This document concerns the SKP1 component dimerisation domain-containing protein from Nosema; the sequence shown may be one domain of it.

Target sequence: MLIIKTIDGVEKHLEGAHLSKSLLFKHLSLLKSHNPLDILVSSEILDQIIRFMEIDTNVLSAQYTPLDIKFKTCDFDFFSDCTNNTLVELCNASNYLNYPYLLELTCKILANRMQYRPTEELRELIGQGNEIIEDTDDDINKELEWLSSSE

Starting binder, the first reference: MSDDEDEKIKEIEEILKELEEPVKKYDQAQERMLEAFENMDDDDAIEFYRELNEEYPSEEYQKMRKAVVIYHVLKWFLIILKEEE

In silico complex, binder last:
Amino acid sequence: MLIIKTIDGVEKHLEGAHLSKSLLFKHLSLLKSHNPLDILVSSEILDQIIRFMEIDTNVLSAQYTPLDIKFKTCDFDFFSDCTNNTLVELCNASNYLNYPYLLELTCKILANRMQYRPTEELRELIGQGNEIIEDTDDDINKELEWLSSSE
Amino acid sequence: MSDDEDEKIKEIEEILKELEEPVKKYDQAQERMLEAFENMDDDDAIEFYRELNEEYPSEEYQKMRKAVVIYHVLKWFLIILKEEE
């Protein structure tokens, strides 16, 4: 049993083997906390992720490559009605939760949609990528240092 | 493919090349951090998790999370384009 609280303040009681699809949930579910653990995802987005976990039969190796992934058509259909903004939130949440299959799936859905849209959206992503690259290595290393110092 | 599309593809390939190492470092740091939970008692692990959540909203951490998503979206964009040739 994992008890969490979303960023919008909703308490959820989660259980089941499917939670191990998220490496974060896998580790948090082993903790014996009587207080809710904060999950920095909205309740609306988290509900969609949990519902997908329940039907996700994919098994990815830890050392997968993108071309090794066998995407199921029904998994694309699950998110077919999502707006692009919701898909971006799902990508961010999948990354935060360390859920590799869902991250790859939602990123691929976004990428597929982008080839049929005005090039301005692609230019925006390219601009964001260039902005991150132009940041100094010191800023990036500072973030990585605090992560590794917990050892 | 038009010359304009080839030029955009080359720009995306350069971005992916530049982001590859930072994204790899971020992924490795996340895995090491999560494995550290296994070596803590529950009280220490809960406090460590709270400390991680305090860093989550920082500008630097948000930039790295954004970089990971940008990397994966652009990666799939190129794969899809090459599959359609």

The structures and the outcomes below are all computed; nobody has measured binding for any of these designs.

## Y49H/P57K/R65A

Change: Y49H/P57K/R65A. Predicted effect on the binder's hold on the target: tighter. The mutant became the reference, and all three mutations were carried forward.

In the starting design, Tyr49 on the binder's helix 2 sat among target Leu24, Leu28 and Leu37, with side-chain hydrogen bonds to the backbone of Asp38 and to Tyr96. His49 kept the leucine contacts and the Asp38 bond, while binder Asn53 took up a bond to Tyr96. Lys57, replacing a proline without steady contacts, lay against Leu40. On helix 3, Arg65 had bonded to the backbone of Asn92 and rested on Tyr96; Ala65 only grazed Asn95. Histidine's smaller polar ring may have made room for Asn53, but the three mutations cannot be separated.

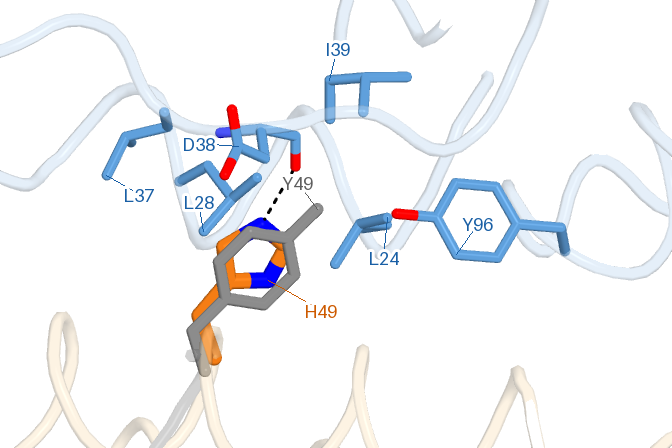
Y49H with the old side chain in gray, the new one in orange and target residues Leu24, Leu28, Leu37, Asp38, Ile39 and Tyr96 in blue. Each close-up shows one of several predicted models, with close polar atoms joined by dashes; the discussion ignores those that don't recur across predictions.

## Y56W/Y61F/I80V

The predicted binding call for Y56W/Y61F/I80V against the target is no change. The reference stayed as it was.

Tyr56, on helix 2, rested on target Leu40 and Tyr96; Trp56 kept both and added Asn95. Tyr61, at the start of helix 3, lost its contact with Glu143 on becoming Phe. Farther along that helix, Ile80 had touched Lys108, Ala111 and Asn112, whereas the shorter Val80 met Gln115 instead. Binder Lys63 also lost its salt bridge with Asp135. The wider aromatic surface at 56 may have offset losses elsewhere.

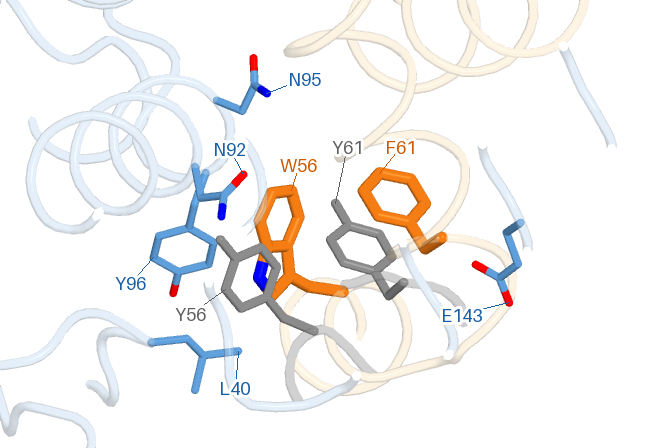
Y56W and Y61F, shown with target residues Leu40, Asn92, Asn95, Tyr96 and Glu143.

## L34Y/V68T

Binding to the target is what was examined for the L34Y/V68T mutant, and the predicted result is a gain over the reference. Both mutations were carried forward in a new reference.

Leu34, near the end of helix 1, packed against target Leu23, His27 and Asn98. Tyr34 held all three, added Leu24, and formed a side-chain hydrogen bond to that residue's backbone. On helix 3, position 68 made only slight contact with Asn95 as either Val or Thr. Nearby, Val69 gained Asn95 and Ile79 gained Leu67, though Glu11 and Ile12 lost contacts with Ile126. The likeliest reason is that tyrosine adds a polar hydroxyl while keeping a large nonpolar surface, but V68T was not tested apart.

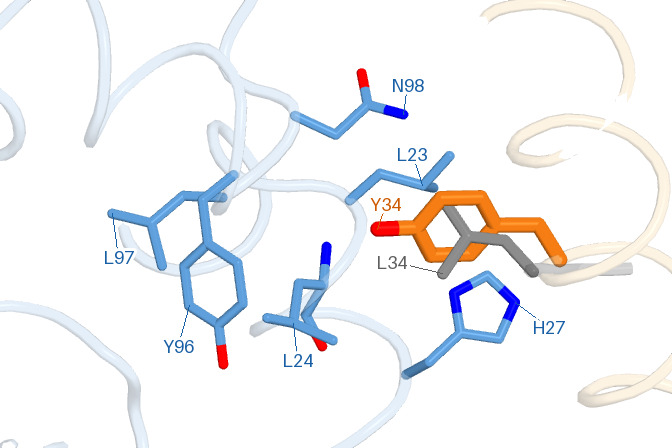
L34Y, shown with target residues Leu23, Leu24, His27, Tyr96, Leu97 and Asn98.

## E54R/I80N

Binder with E54R/I80N: predicted to be a comparable hit to the reference, which was retained.

Glu54, on helix 2, had no steady contact; Arg54 reached Ile140. Ile80, on helix 3, had packed against target Ala111, Asn112 and Gln115. Asn80 instead hydrogen-bonded to Lys108, Asn112 and Gln115. The binder also settled differently, with His49 losing Leu24 and Ile46 losing Leu31. The polar neighbors probably let asparagine's amide make up for the lost nonpolar packing.

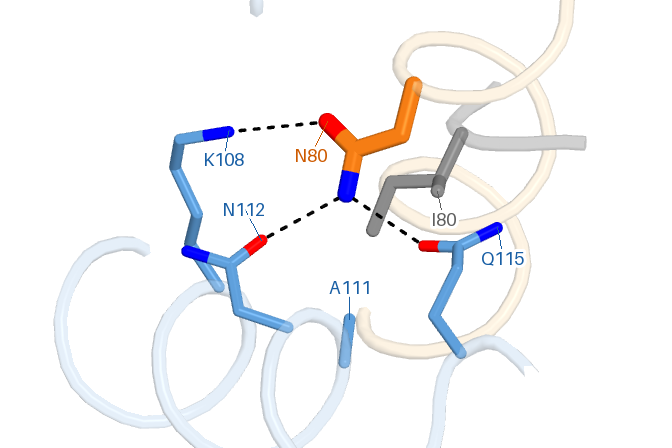
I80N, shown with target residues Lys108, Ala111, Asn112 and Gln115.

## E18G/H49R/E60L

Change: E18G/H49R/E60L. Predicted effect on the binder's hold on the target: looser. None of the three was kept.

His49 had packed against target Leu24, Leu28 and Leu37 and bonded to the backbone of Asp38. Arg49 kept the first two leucines but lost Leu37 and the Asp38 bond, gaining a hydrogen bond to Tyr96. Position 18, on helix 1, touched Ile133 only lightly before and after, while Leu60, on helix 3, newly met Asp139. Tyr34 also lost Asn98. Arginine's charge and length may suit this leucine-lined site poorly, though the glycine or leucine could equally have contributed.

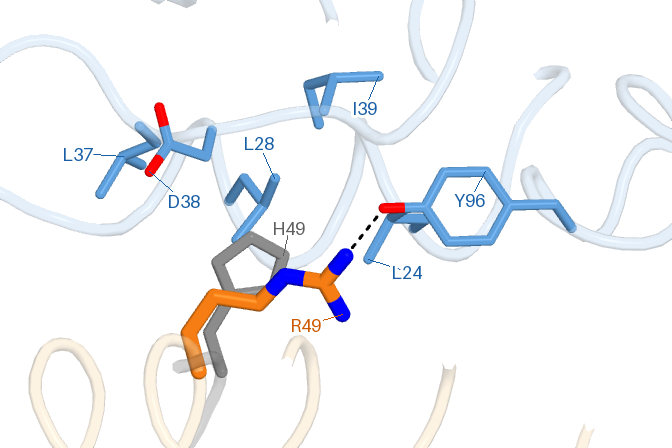
H49R, shown with target residues Leu24, Leu28, Leu37, Asp38, Ile39 and Tyr96.

## V73I/E84Q

The predicted binding call for V73I/E84Q against the target is no change. The reference stood.

Val73, in the middle of helix 3, packed against target Cys107, Leu110, Ala111 and Leu125. Ile73 kept only Cys107 as a firm contact. Near the binder's end, Glu84 had brushed Gln115, and Gln84 hydrogen-bonded to it. That new bond may have balanced the thinner packing at 73, but the pair was not separated.

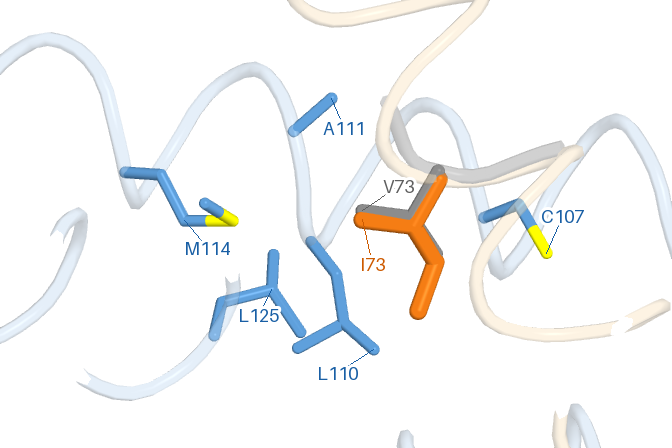
V73I, shown with target residues Cys107, Leu110, Ala111, Met114 and Leu125.

## Q30E/I70L/I80N

Binding to the target is what was examined for the Q30E/I70L/I80N mutant, and the predicted result is parity with the reference, which remained in place.

Position 30, on helix 1, lightly touched target Asn95 and Asn98 as either Gln or Glu. On helix 3, Ile70 had made only light contacts, whereas Leu70 packed against Leu122, Arg123 and Ile126. Asn80 again gave up nonpolar packing for hydrogen bonds, here to Lys108 and Asn112. The binder shifted, and Val73 lost Leu125. Gains and losses of similar kind may simply have cancelled.

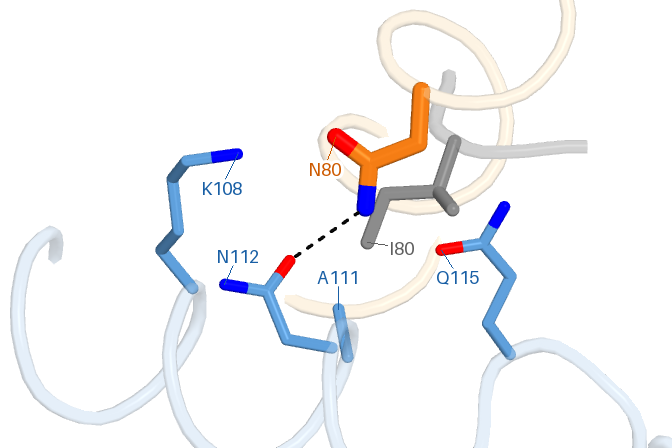
I80N in this mutant, shown with target residues Lys108, Ala111, Asn112 and Gln115.

## L52F/V73I

Binder with L52F/V73I: predicted to be a comparable hit to the reference, which did not change.

Leu52, on helix 2, had no steady contact, and Phe52 merely grazed target Tyr96. Ile73 again kept Cys107 but lost Leu110, Ala111 and Leu125. Binder Ile70 picked up Leu125, and Tyr26 gained a hydrogen bond to Asn95. With valine and isoleucine both nonpolar and close in size, a small net effect is unsurprising.

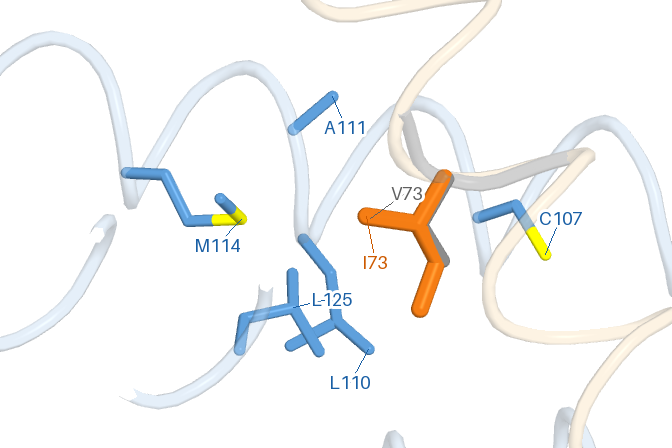
V73I beside L52F, shown with target residues Cys107, Leu110, Ala111, Met114 and Leu125.

## V73I/F77I

Change: V73I/F77I. Predicted effect on the binder's hold on the target: neither tighter nor looser. The reference was unchanged.

Here Ile73 kept Cys107, Leu110 and Ala111, exchanging Leu125 for Leu122. One turn along helix 3, Phe77 had packed against target Ala111, Met114, Gln115 and Leu122; Ile77 kept only Ala111 and Gln115. The binder shifted, and Glu84 gained a hydrogen bond to Tyr116. Ile77 is smaller but still nonpolar, which may be why the loss of the ring was tolerated.

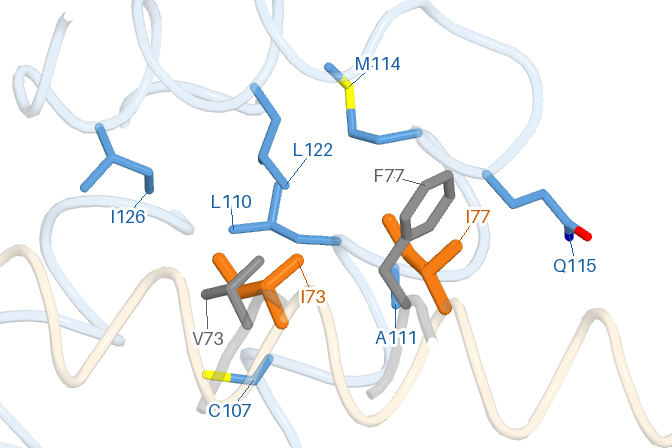
V73I and F77I, shown with target residues Cys107, Leu110, Ala111, Met114, Gln115, Leu122 and Ile126.

## Y26F/V73I/I80N

The predicted binding call for Y26F/V73I/I80N against the target is no change. Nothing was carried forward.

Tyr26, on helix 1, packed against target Asn95, and Phe26 did the same, so its hydroxyl appears dispensable here. Ile73 kept only Cys107. Asn80 replaced contacts with Ala111, Asn112 and Gln115 by hydrogen bonds to Lys108 and Asn112.

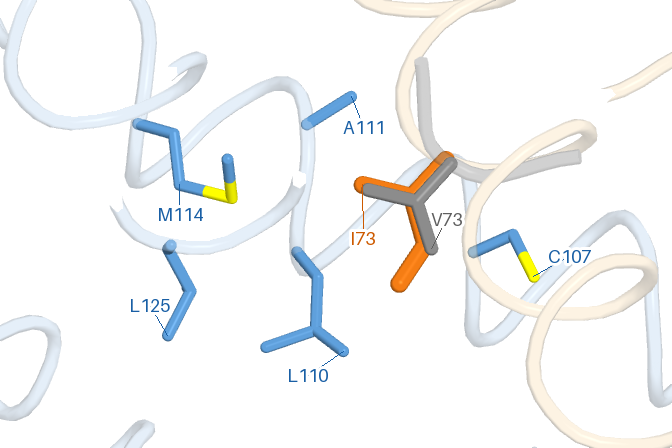
V73I in this mutant, shown with target residues Cys107, Leu110, Ala111, Met114 and Leu125.

## Q30E/V73I

Binding to the target is what was examined for the Q30E/V73I mutant, and the predicted result is parity with the reference, which was kept.

Glu30 touched target Asn95 and Asn98 as lightly as Gln30 had. Ile73 held Cys107 and Leu110 but lost Ala111 and Leu125, while binder Ile70 gained Leu125 and Glu11 gained Ile126. A charge change at so lightly engaged a position as 30 would be expected to matter little.

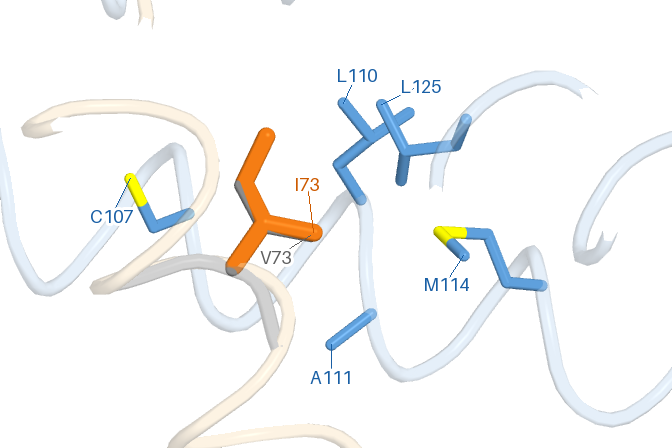
V73I beside Q30E, shown with target residues Cys107, Leu110, Ala111, Met114 and Leu125.

## A65T/I79L

Binder with A65T/I79L: predicted to be a weaker hit than the reference. Neither mutation was kept.

On helix 3, Ala65 had made a backbone hydrogen bond to target Asn95; Thr65 packed against Asn95 without that bond. Ile79 had rested firmly on Leu67, but Leu79 only skimmed Pro66 and Leu67. Elsewhere, Tyr34 lost its bond to the Leu24 backbone, and Tyr26 and Val69 both lost Asn95. The weakened nonpolar contact at Leu67 may have contributed, but the two mutations came together.

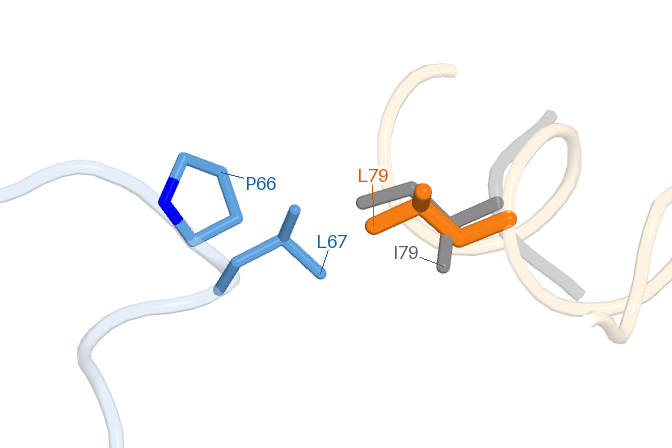
I79L, shown with target residues Pro66 and Leu67.

## L19F/L52Q

Change: L19F/L52Q. Predicted effect on the binder's hold on the target: neither tighter nor looser. The reference held.

Leu19, on helix 1, had brushed target Ile132; Phe19 made similarly faint contact with Ile140, Glu143 and Leu144. Position 52 had no steady contact as either Leu or Gln. Both sites seem too loosely engaged for size or polarity to count for much.

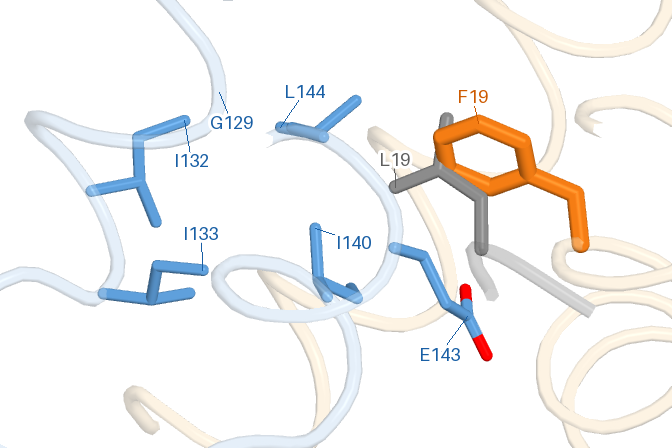
L19F, shown with target residues Gly129, Ile132, Ile133, Ile140, Glu143 and Leu144.

## K66N/I79Y

The predicted binding call for K66N/I79Y against the target is no change. The reference was retained.

Lys66, on helix 3, had lain against target Ile132, while the shorter Asn66 met Asn130. Tyr79 kept the Leu67 contact that Ile79 had made. The binder shifted: Val73 lost Leu125, but Tyr26 gained a hydrogen bond to Asn95 and Trp76 gained Leu67. Tyrosine's large, partly nonpolar ring probably explains why it could still cover Leu67.

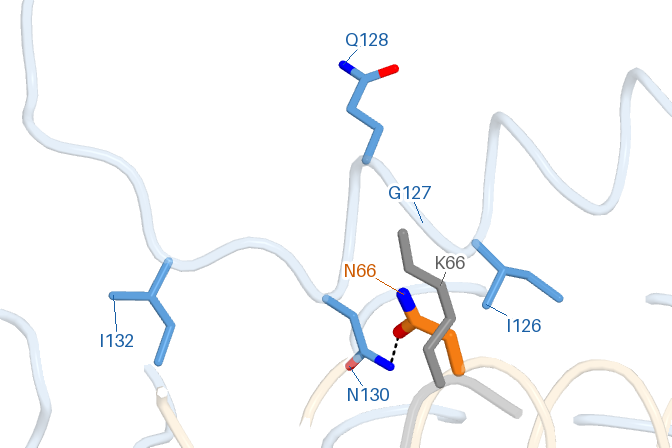
K66N, shown with target residues Ile126, Gly127, Gln128, Asn130 and Ile132.

## E38R/K66R

Binding to the target is what was examined for the E38R/K66R mutant, and the predicted result is parity with the reference. Neither mutation was carried forward.

At the end of helix 1, Glu38 and Arg38 each touched target His27 only lightly, so even a reversed charge had little to act on. Arg66 exchanged the Ile132 contact of Lys66 for a faint one with Ile126. His49 lost Leu24 and Val73 lost Leu125, without a clear predicted cost.

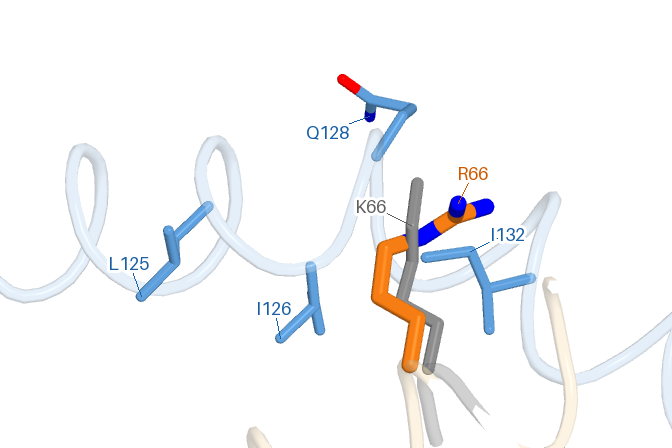
K66R, shown with target residues Leu125, Ile126, Gln128 and Ile132.

## D42F/E84T

Binder with D42F/E84T: predicted to be a comparable hit to the reference, which stayed in place.

Asp42, at the start of helix 2, packed against target Leu31 and hydrogen-bonded to the backbone of Lys32. Phe42 lost that bond but covered both Leu30 and Leu31. Thr84 gave up the slight contact Glu84 had made with Gln115. The binder shifted, costing His49 its Leu24 contact and Val73 its Leu125 contact. Added nonpolar surface at 42 may have paid for the missing polar bond.

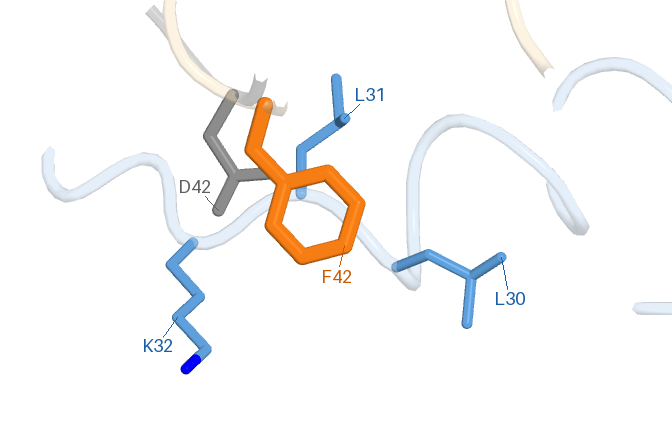
D42F, shown with target residues Leu30, Leu31 and Lys32.

## K25M/Y56F

Change: K25M/Y56F. Predicted effect on the binder's hold on the target: neither tighter nor looser. The reference was not replaced.

Lys25, on helix 1, had no steady contact; Met25 packed against target Ile140 and Asn141. Phe56 kept the contacts of Tyr56 with Leu40 and Tyr96, which suggests that the aromatic ring matters more there than the hydroxyl. His49 lost Leu24.

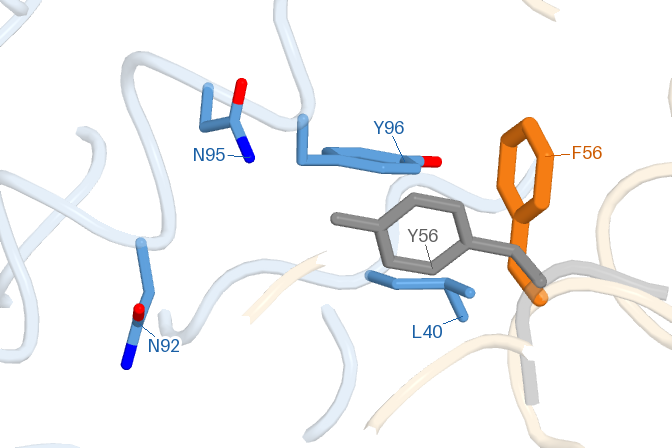
Y56F, shown with target residues Leu40, Asn92, Asn95 and Tyr96.

## The final design

The best design overall was the L34Y/V68T mutant, which also carries Y49H/P57K/R65A. It is predicted to bind better than the starting design, through an interface modelled with confidence.

Final sequence: MSDDEDEKIKEIEEILKELEEPVKKYDQAQERMYEAFENMDDDDAIEFHRELNEEYKSEEYQKMAKATVIYHVLKWFLIILKEEE

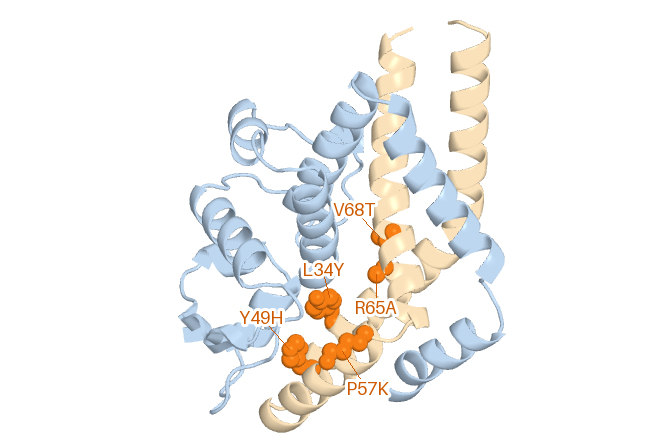
The whole final complex, with the target in pale blue, the binder in pale orange and the side chains that differ from the start as orange spheres.

## What this target wants from a binder

The predictions favor a broad nonpolar face with a few well-placed polar groups. On helix 3, Val73, Trp76 and Phe77 cover the target around Cys107, Ala111 and Leu122, and His72 and Trp76 also hydrogen-bond to Glu104. Position 73 accepted isoleucine in every combination tried, without a gain. Phe77 tolerated isoleucine in its one test. Position 80 accepted valine or asparagine, so nonpolar packing and hydrogen bonding both look workable there.

Near Leu23, Leu24 and His27, position 34 appears to suit tyrosine, which offers both a ring and a hydrogen bond. Position 49 needs to fit among leucines while reaching the Asp38 backbone; histidine is the favored choice so far. Position 56 wants an aromatic side chain against Leu40 and Tyr96, and Tyr, Trp and Phe all served. At 42, aspartate's polar bond and phenylalanine's greasy contact came out level.

Two changes call for caution: arginine at 49 and leucine at 79. Each appeared in a mutant predicted to be weaker, but always with other mutations, so neither is proven to be the cause. At 79, keeping firm contact with Leu67 seems sensible, as isoleucine and tyrosine both did. Positions 30, 38 and 52 touch the target little or not at all, and changes there offered no predicted gain.